The target is a winged helix-turn-helix domain-containing protein from Gammaproteobacteria.

Target sequence: MKKKATPKSSQSRTKNANSVAAQHLRIEEALRANPAGLTTIELVEQYDILRPGSRINEMRWWLGMNIQSVRVSDTTAKGHSHRVVRYVLQPGKWKPSGPAGGNGV

Starting binder sequence: MSLEEMMRIITEEIEKNTSLTVIKIEKTEDELEVTVENKNGKQYTAYLDDELLESFEDDPRTFNNILEMLRLLQ

The two are predicted to dock like this:
Amino acid sequence: MKKKATPKSSQSRTKNANSVAAQHLRIEEALRANPAGLTTIELVEQYDILRPGSRINEMRWWLGMNIQSVRVSDTTAKGHSHRVVRYVLQPGKWKPSGPAGGNGV
Amino acid sequence: MSLEEMMRIITEEIEKNTSLTVIKIEKTEDELEVTVENKNGKQYTAYLDDELLESFEDDPRTFNNILEMLRLLQ
Repeated sequence: MKKKATPKSSQSRTKNANSVAAQHLRIEEALRANPAGLTTIELVEQYDILRPGSRINEMRWWLGMNIQSVRVSDTTAKGHSHRVVRYVLQPGKWKPSGPAGGNGV
Repeated sequence: MSLEEMMRIITEEIEKNTSLTVIKIEKTEDELEVTVENKNGKQYTAYLDDELLESFEDDPRTFNNILEMLRLLQ
């Protein structure tokens, strides 16, 4: 039987900060603090989220969070259009359309 | 709610609650395309899918966060 290592906080700081569960908590807190929503780049750069789309999909389907994707583009740019996805936390539960479970119809 | 009524309500709420002017709203197969112009002449298009539009009909609080998002474009 192996005795657990002496408890020290130094090891846990790095490993726990970037776990999937830690990222879910950071995204939830960030979206609640930002009702206007956050872009993919803001999640990466400001909240250290490695794969924001995957994390959001997990939060929708595993955690039931009603996070909507809203695309926005700058339509005045001559010959050039930039689209960004903005994730907006909405009231209620994640529910894809259709009473039969959405994709599974 | 009819599509025309929803488009009118969206226009009114945006122009009442932001400094943006709604240039047009178009319905495509799967999305409502809302084009707005800020005071500097910059135009942006927000793409509101049918799932989001259903959320508006079910819970009017859904529109408040879209307005907050649009205020970032003012």

All the structures and outcomes I will describe were computed, and none was measured in an experiment.

## Trial 1: Positions 44 and 47

We begin with tyrosine 44 to lysine and tyrosine 47 to phenylalanine, both in the binder's third strand. The pair was predicted to be severely damaging. Phe47 kept the backbone pairing with target Arg71 but, lacking a hydroxyl, lost the hydrogen bond to target Ser73. Position 44 traded target Asp74 for Val72, and binder Gln43 lost backbone bonds. I can't separate the two swaps' effects.

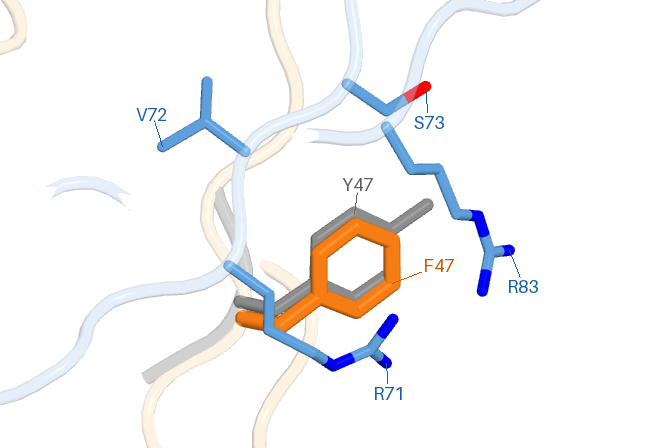
Tyrosine 47 to phenylalanine beside target Arg71, Ser73 and Arg83, with the old side chain gray, the new one orange and target residues blue. Throughout, dashed lines are the polar contacts of just the one model drawn; the text goes by what most predictions agree on, which may be fewer bonds.

## Trial 2: Positions 42 and 44

With lysine 42 to leucine and tyrosine 44 to valine, the binder was predicted to bind far more weakly. Its Lys42, also in the third strand, had formed a salt bridge with target Asp74, which uncharged leucine cannot do. Both new side chains only grazed the target. The lost charge pair is a plausible cause, though it wasn't tested alone.

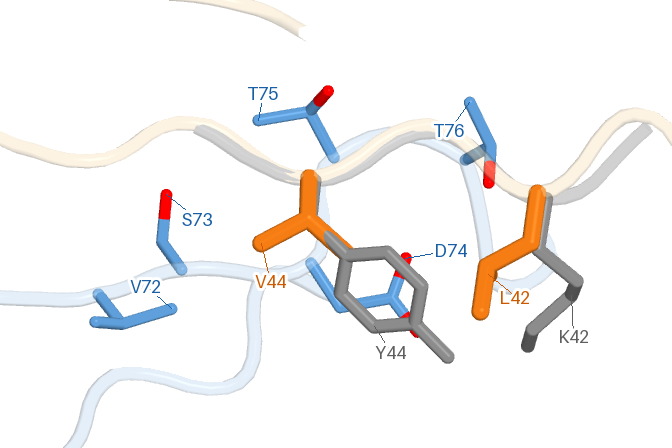
Tyrosine 44 to valine and lysine 42 to leucine, with target Val72 through Thr76.

## Trial 3: Position 72

Next came leucine 72 to phenylalanine, which was predicted to be highly damaging. In the binder's third helix, Leu72 had rested against Ala36 in a target loop. After the swap, the binder could not be placed reliably. Both side chains are hydrophobic, so I suspect the larger, rigid ring fitted poorly.

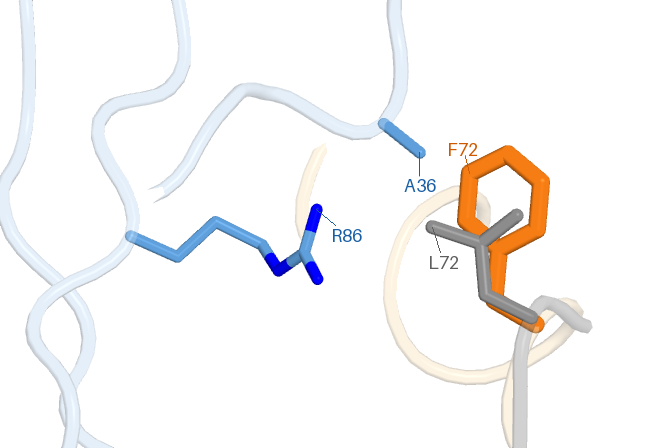
Leucine 72 to phenylalanine near target Ala36 and Arg86.

## Trial 4: Positions 61, 68 and 69

Arginine 61 to tyrosine, glutamate 68 to serine and methionine 69 to leucine together gave much weaker predicted binding. All lay in the binder's third helix. Arg61 had touched target Pro91, Glu68 had covered target Pro35 and Ala36, and Met69 had nestled among target Ala36, Val70, Val72 and Arg86. The variant's placement was uncertain. Shorter side chains at 68 and 69 may have left that largely nonpolar surface poorly covered.

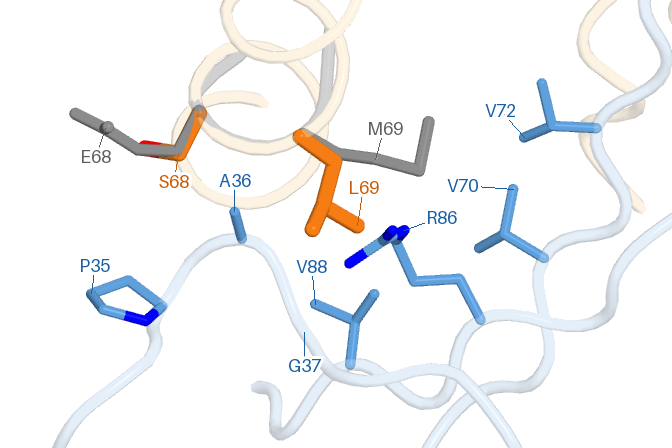
Methionine 69 to leucine and glutamate 68 to serine, overlaid on the earlier pose near target Pro35, Ala36, Val70 and Val72.

## Trial 5: Positions 43 and 65

What about glutamine 43 to glutamate with asparagine 65 to aspartate? This was predicted to be very damaging, and no dependable complex emerged. Binder Gln43 had paired through its backbone with target Thr75 and Thr76. Binder Asn65, in the third helix, had touched target Pro35 and Val88 and hydrogen-bonded to the backbone of Leu89. Aspartate lacks asparagine's donor group, which might matter there, but both swaps also added negative charge.

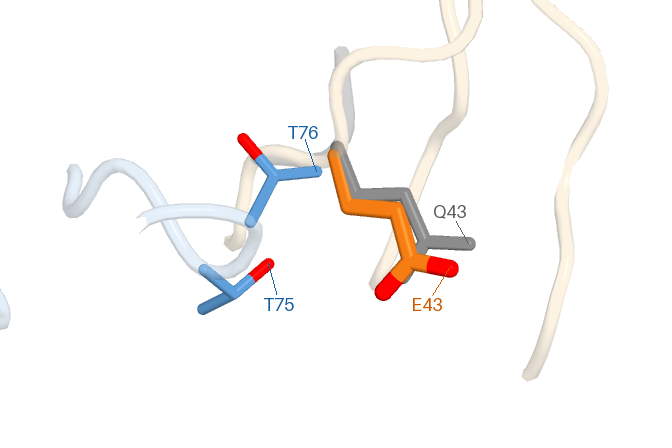
Glutamine 43 to glutamate, overlaid on the earlier pose beside target Thr75 and Thr76.

## Trial 6: Positions 23, 42 and 65

This trial combined isoleucine 23 to leucine, lysine 42 to arginine and asparagine 65 to proline. The binder was predicted to bind far more weakly, and its position was unresolved. Its Ile23, in the first strand, had made no lasting contact, and arginine preserved the charge facing target Asp74. My suspicion falls on proline, which strains helices and cannot replace the side-chain hydrogen bond to target Leu89.

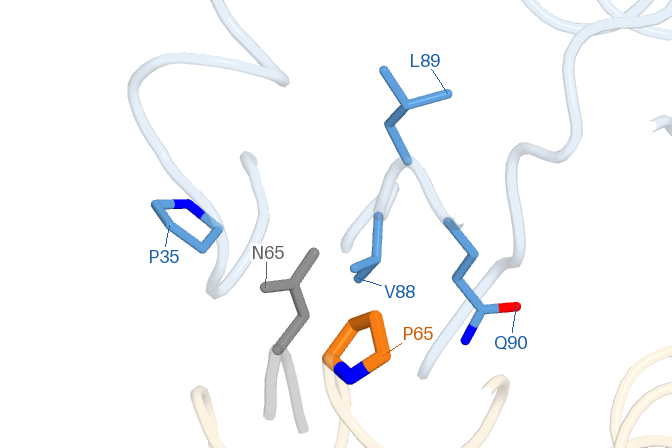
Asparagine 65 to proline near target Pro35, Val88, Leu89 and Gln90.

## Trial 7: Positions 43 and 65

Glutamine 43 to arginine, paired with asparagine 65 to proline, was predicted to be strongly damaging. Binder Arg43 kept the backbone pairing with target Thr75 and Thr76. Binder Pro65, however, retained only target Val88, losing Pro35 and the bond to Leu89, while binder Arg61 left target Pro91. The losses clustered along the helix, which suggests proline was responsible without proving it.

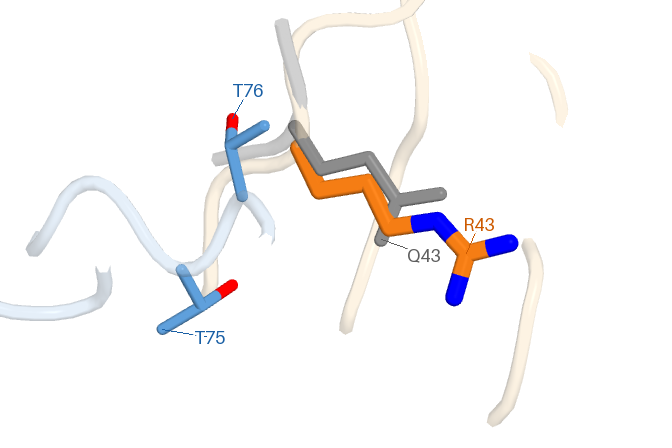
Glutamine 43 to arginine beside target Thr75 and Thr76.

## Trial 8: Positions 51, 66 and 73

For glutamate 51 to leucine, isoleucine 66 to valine and leucine 73 to isoleucine, the prediction was much weaker binding, with no trustworthy arrangement. Glu51, in the binder's second helix, had touched target Pro96 and hydrogen-bonded to Ser97, a bond leucine's side chain cannot make. Binder Ile66 and Leu73 had only skimmed the target. Their replacements branch close to the backbone and may have suited the third helix poorly.

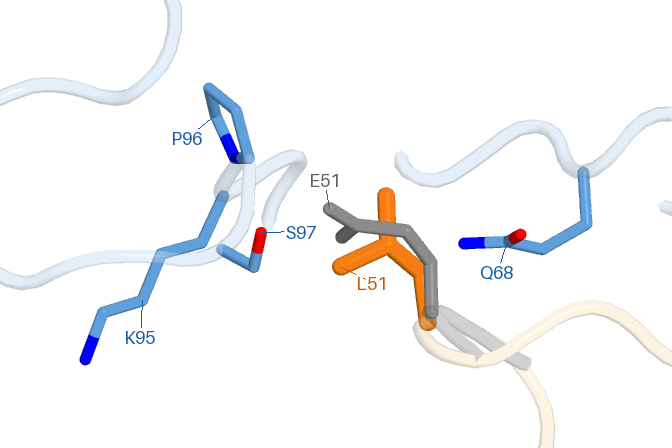
Glutamate 51 to leucine, overlaid on the earlier pose near target Gln68, Pro96 and Ser97.

## Trial 9: Positions 43 and 55

Here we had glutamine 43 to phenylalanine and serine 55 to phenylalanine, a pair predicted to be severely damaging. Binder Gln43 had bonded through its backbone, and Ser55, in the second helix, had just brushed target Gln68. The variant had no reliable docking position, and the old contacts don't explain why. The starting design remained the best design so far.

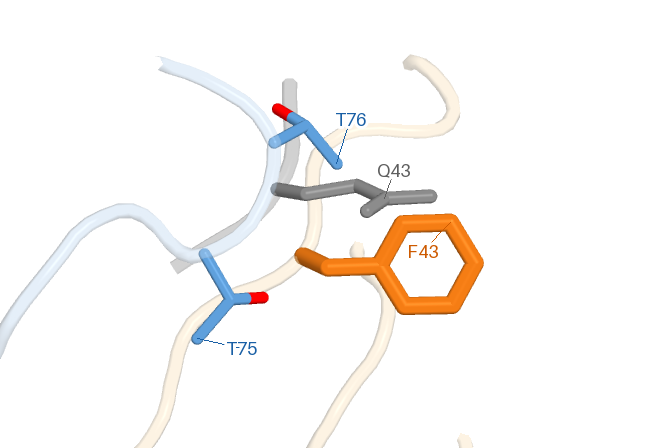
Glutamine 43 to phenylalanine next to target Thr75 and Thr76.

## Trial 10: Positions 51 and 73

Glutamate 51 to asparagine with leucine 73 to tyrosine was predicted to be advantageous. Binder position 51 gave up target Pro96 and Ser97 for a hydrogen bond to Gln68. Binder Tyr73 settled against target Val72, which leucine had hardly reached, and hydrogen-bonded to Arg86. Binder Leu72 also gained target Arg86, although Tyr47 lost its bond to target Ser73. A ring with a polar tip seems suited to this mixed surface, but either swap could have helped. Both were carried forward.

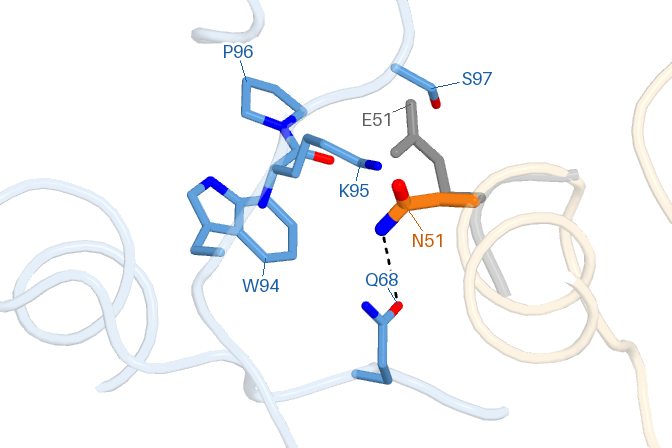
Glutamate 51 to asparagine with target Gln68, Pro96 and Ser97.

## Trial 11: Positions 66, 69 and 73

Then came isoleucine 66 to histidine, methionine 69 to isoleucine and tyrosine 73 to leucine. Against the best design so far, this was predicted to bind far more weakly, and its placement was doubtful. It removed the binder's new tyrosine, put a polar ring near target Val70, and replaced flexible Met69 with a branched side chain. Any of these could have disturbed the third helix's fit.

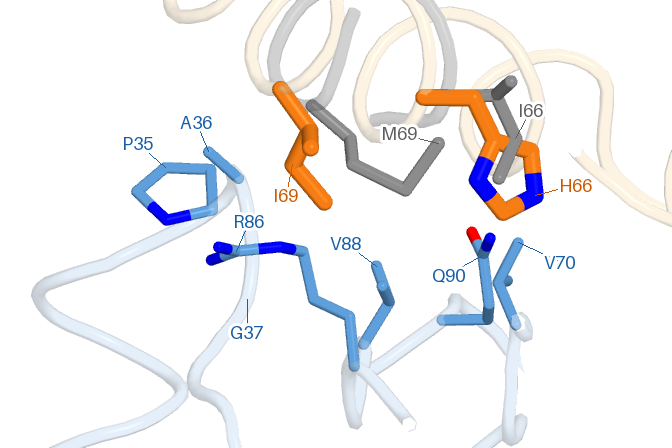
Methionine 69 to isoleucine and isoleucine 66 to histidine, overlaid on the earlier pose near target Ala36, Val70 and Gln90.

## Trial 12: Positions 19, 46 and 51

Serine 19 to glycine, alanine 46 to valine and asparagine 51 to glycine were together predicted to be tolerated, with about the same binding. Binder loop position 19 stayed out of steady contact. Val46, in the third strand, leaned more fully on target Val72, while Gly51 lost the bond to target Gln68 and binder Thr62 left target Gln90. Gains and losses may have cancelled, and the swaps were not kept.

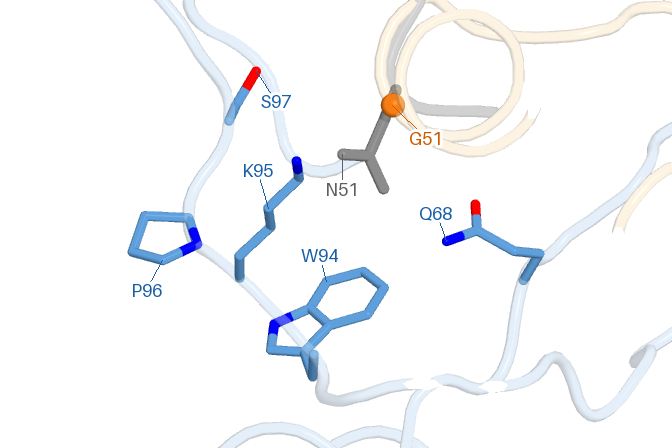
Asparagine 51 to glycine near target Gln68 and Trp94 through Ser97.

## Trial 13: Position 44

On its own, tyrosine 44 to serine was predicted to bind more tightly. The ring had lain against target Asp74, whereas serine scarcely touched it. Binder Lys42 now lay closer against Asp74, and binder Leu52 and Asn65 gained hydrogen bonds to target Gln68 and Pro35, although Gln43 lost its backbone pairing. Perhaps removing the ring let the binder reseat. Lysine and valine here had come with other swaps, so they don't test that idea. Ser44 joined the best design so far.

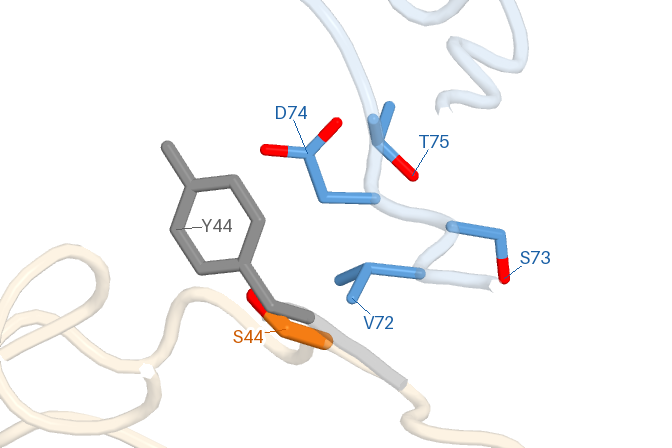
Tyrosine 44 to serine beside target Val72 through Thr75.

## Trial 14: Positions 31, 54 and 72

The combination of glutamate 31 to arginine, glutamate 54 to arginine and leucine 72 to isoleucine was predicted to be damaging. Glu31, in the binder's second strand, had formed a salt bridge with target Arg71. Arginine lost that contact, as you might expect of like charges. In the second helix, Arg54 touched target Ser97 without glutamate's hydrogen bond, while binder Ile72 still met target Ala36. The charge reversals seem the likelier causes.

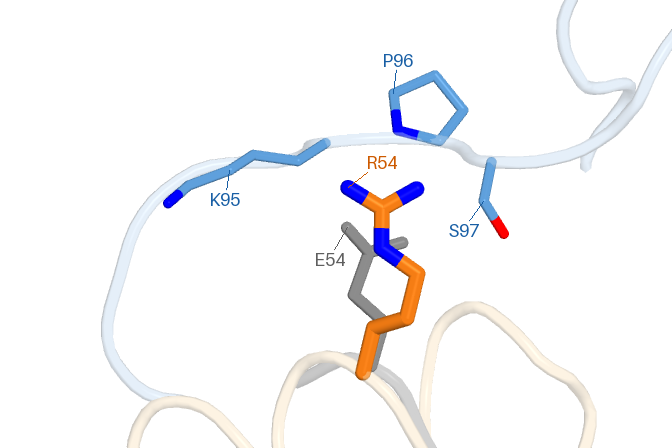
Glutamate 54 to arginine near target Lys95, Pro96 and Ser97.

## Trial 15: Position 31

With only glutamate 31 to glutamine, the binder was predicted to bind more weakly. Its salt bridge with target Arg71 became a hydrogen bond, and binder Asn51, Leu52 and Thr62 lost contacts elsewhere. Glutamine has nearly glutamate's shape, so this is our clearest hint that the negative charge itself mattered.

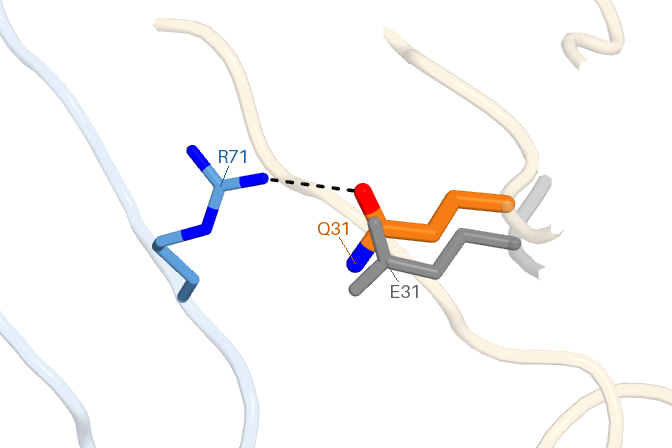
Glutamate 31 to glutamine facing target Arg71.

## Trial 16: Positions 50, 52 and 55

Aspartate 50 to asparagine, leucine 52 to isoleucine and serine 55 to asparagine were jointly predicted to be advantageous. All sat in the binder's second helix. Asn55 hydrogen-bonded to target Asn66 and Gln90, which serine had only grazed. Ile52 stayed against target Gln68 without the earlier backbone bond, and binder Asn51 bonded to that glutamine. Asn50 merely brushed target Ser97. Amides both donate and accept hydrogen bonds, which probably suited this amide-rich patch. No swap was isolated, and all three were carried forward.

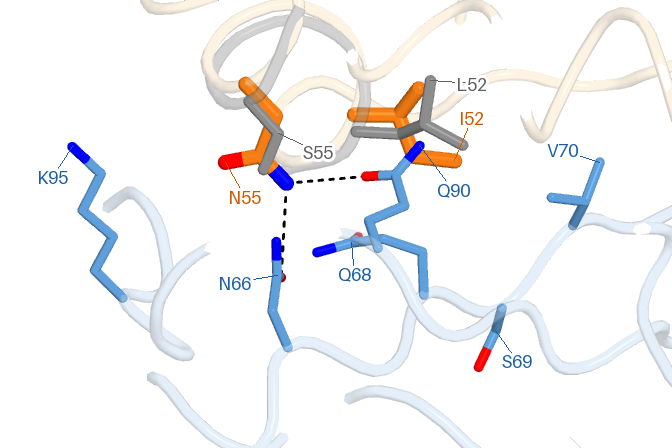
Serine 55 to asparagine and leucine 52 to isoleucine, with target Asn66, Gln68 and Gln90.

## Trial 17: Positions 43 and 55

Weaker binding was predicted for glutamine 43 to asparagine with asparagine 55 to phenylalanine. Binder position 43 remained marginal. Phe55 lay against target Asn66, Trp94 and Lys95 but lost asparagine's hydrogen bonds, and binder Asn65 loosened from target Pro35 and Gln90. The ring's added surface apparently did not repay those polar contacts.

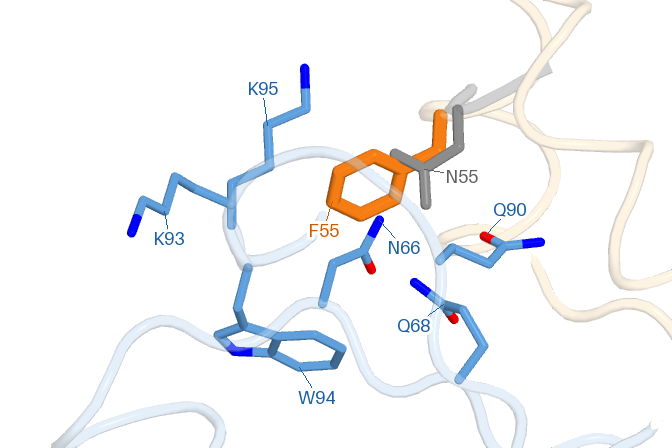
Asparagine 55 to phenylalanine among target Asn66, Gln90, Trp94 and Lys95.

## Trial 18: Positions 52 and 68

Isoleucine 52 to phenylalanine and glutamate 68 to tyrosine were together predicted to be damaging. Binder Phe52 kept target Gln68 and added Gln90, which binder Asn65 lost. Binder Tyr68 covered target Pro35 and Ala36, as glutamate had. The ring at 52 may have crowded Asn65, but the contacts don't settle it.

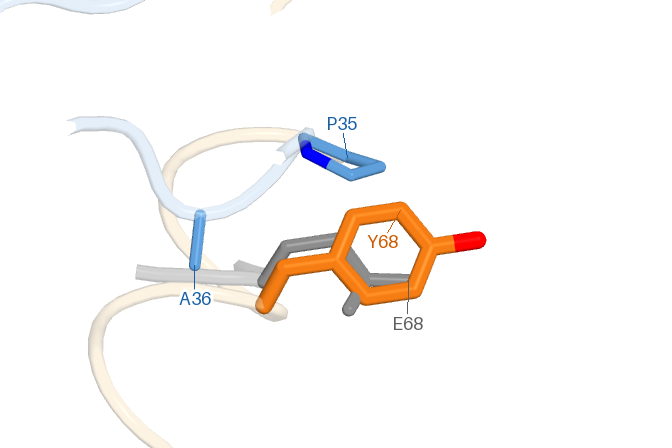
Glutamate 68 to tyrosine against target Pro35 and Ala36.

## What the target asks of a binder

The best design overall came from trial 16. It carried Ser44, Asn50, Asn51, Ile52, Asn55 and Tyr73, had a confidently modelled interface, and was predicted to bind far more tightly than the start.

Final binder sequence: MSLEEMMRIITEEIEKNTSLTVIKIEKTEDELEVTVENKNGKQSTAYLDNNILENFEDDPRTFNNILEMLRLYQ

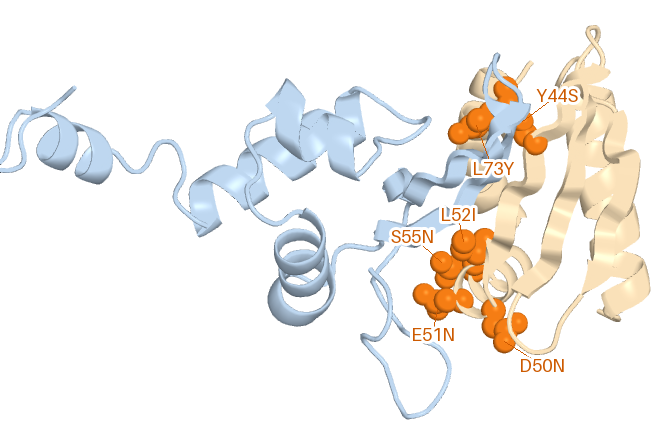
The final complex, with the target pale blue, the binder pale orange and side chains changed from the start as orange spheres.

So what do the predictions favor? First, they favor a binder strand whose Thr45 and Tyr47 pair through the backbone with target Ser73 and Arg71. Around it, they favor a negative charge at binder 31 facing target Arg71, a positive one at 42 facing Asp74, and small serine at 44.

In the binder's second helix, they favor asparagines at 51 and 55 for target Gln68, Asn66 and Gln90, with an aliphatic side chain at 52. Binder Asp58 adds a salt bridge to target Lys95.

In the third helix, Thr62 meets target Gln90 and Pro91, and Asn65 bonds to the target backbone at Pro35 and Leu89. Binder Glu68, Met69, Leu72 and Tyr73 cover the patch around target Ala36, Val70 and Val72, where flexible or nonpolar carbon surface seems to fit.

The clearest things to avoid are losing the charge at binder 31 and putting phenylalanine at 72, since each was tested alone. More tentatively, the predictions argue against proline or aspartate at 65, branched replacements for Met69, and aromatic rings at 52, 55 or 68.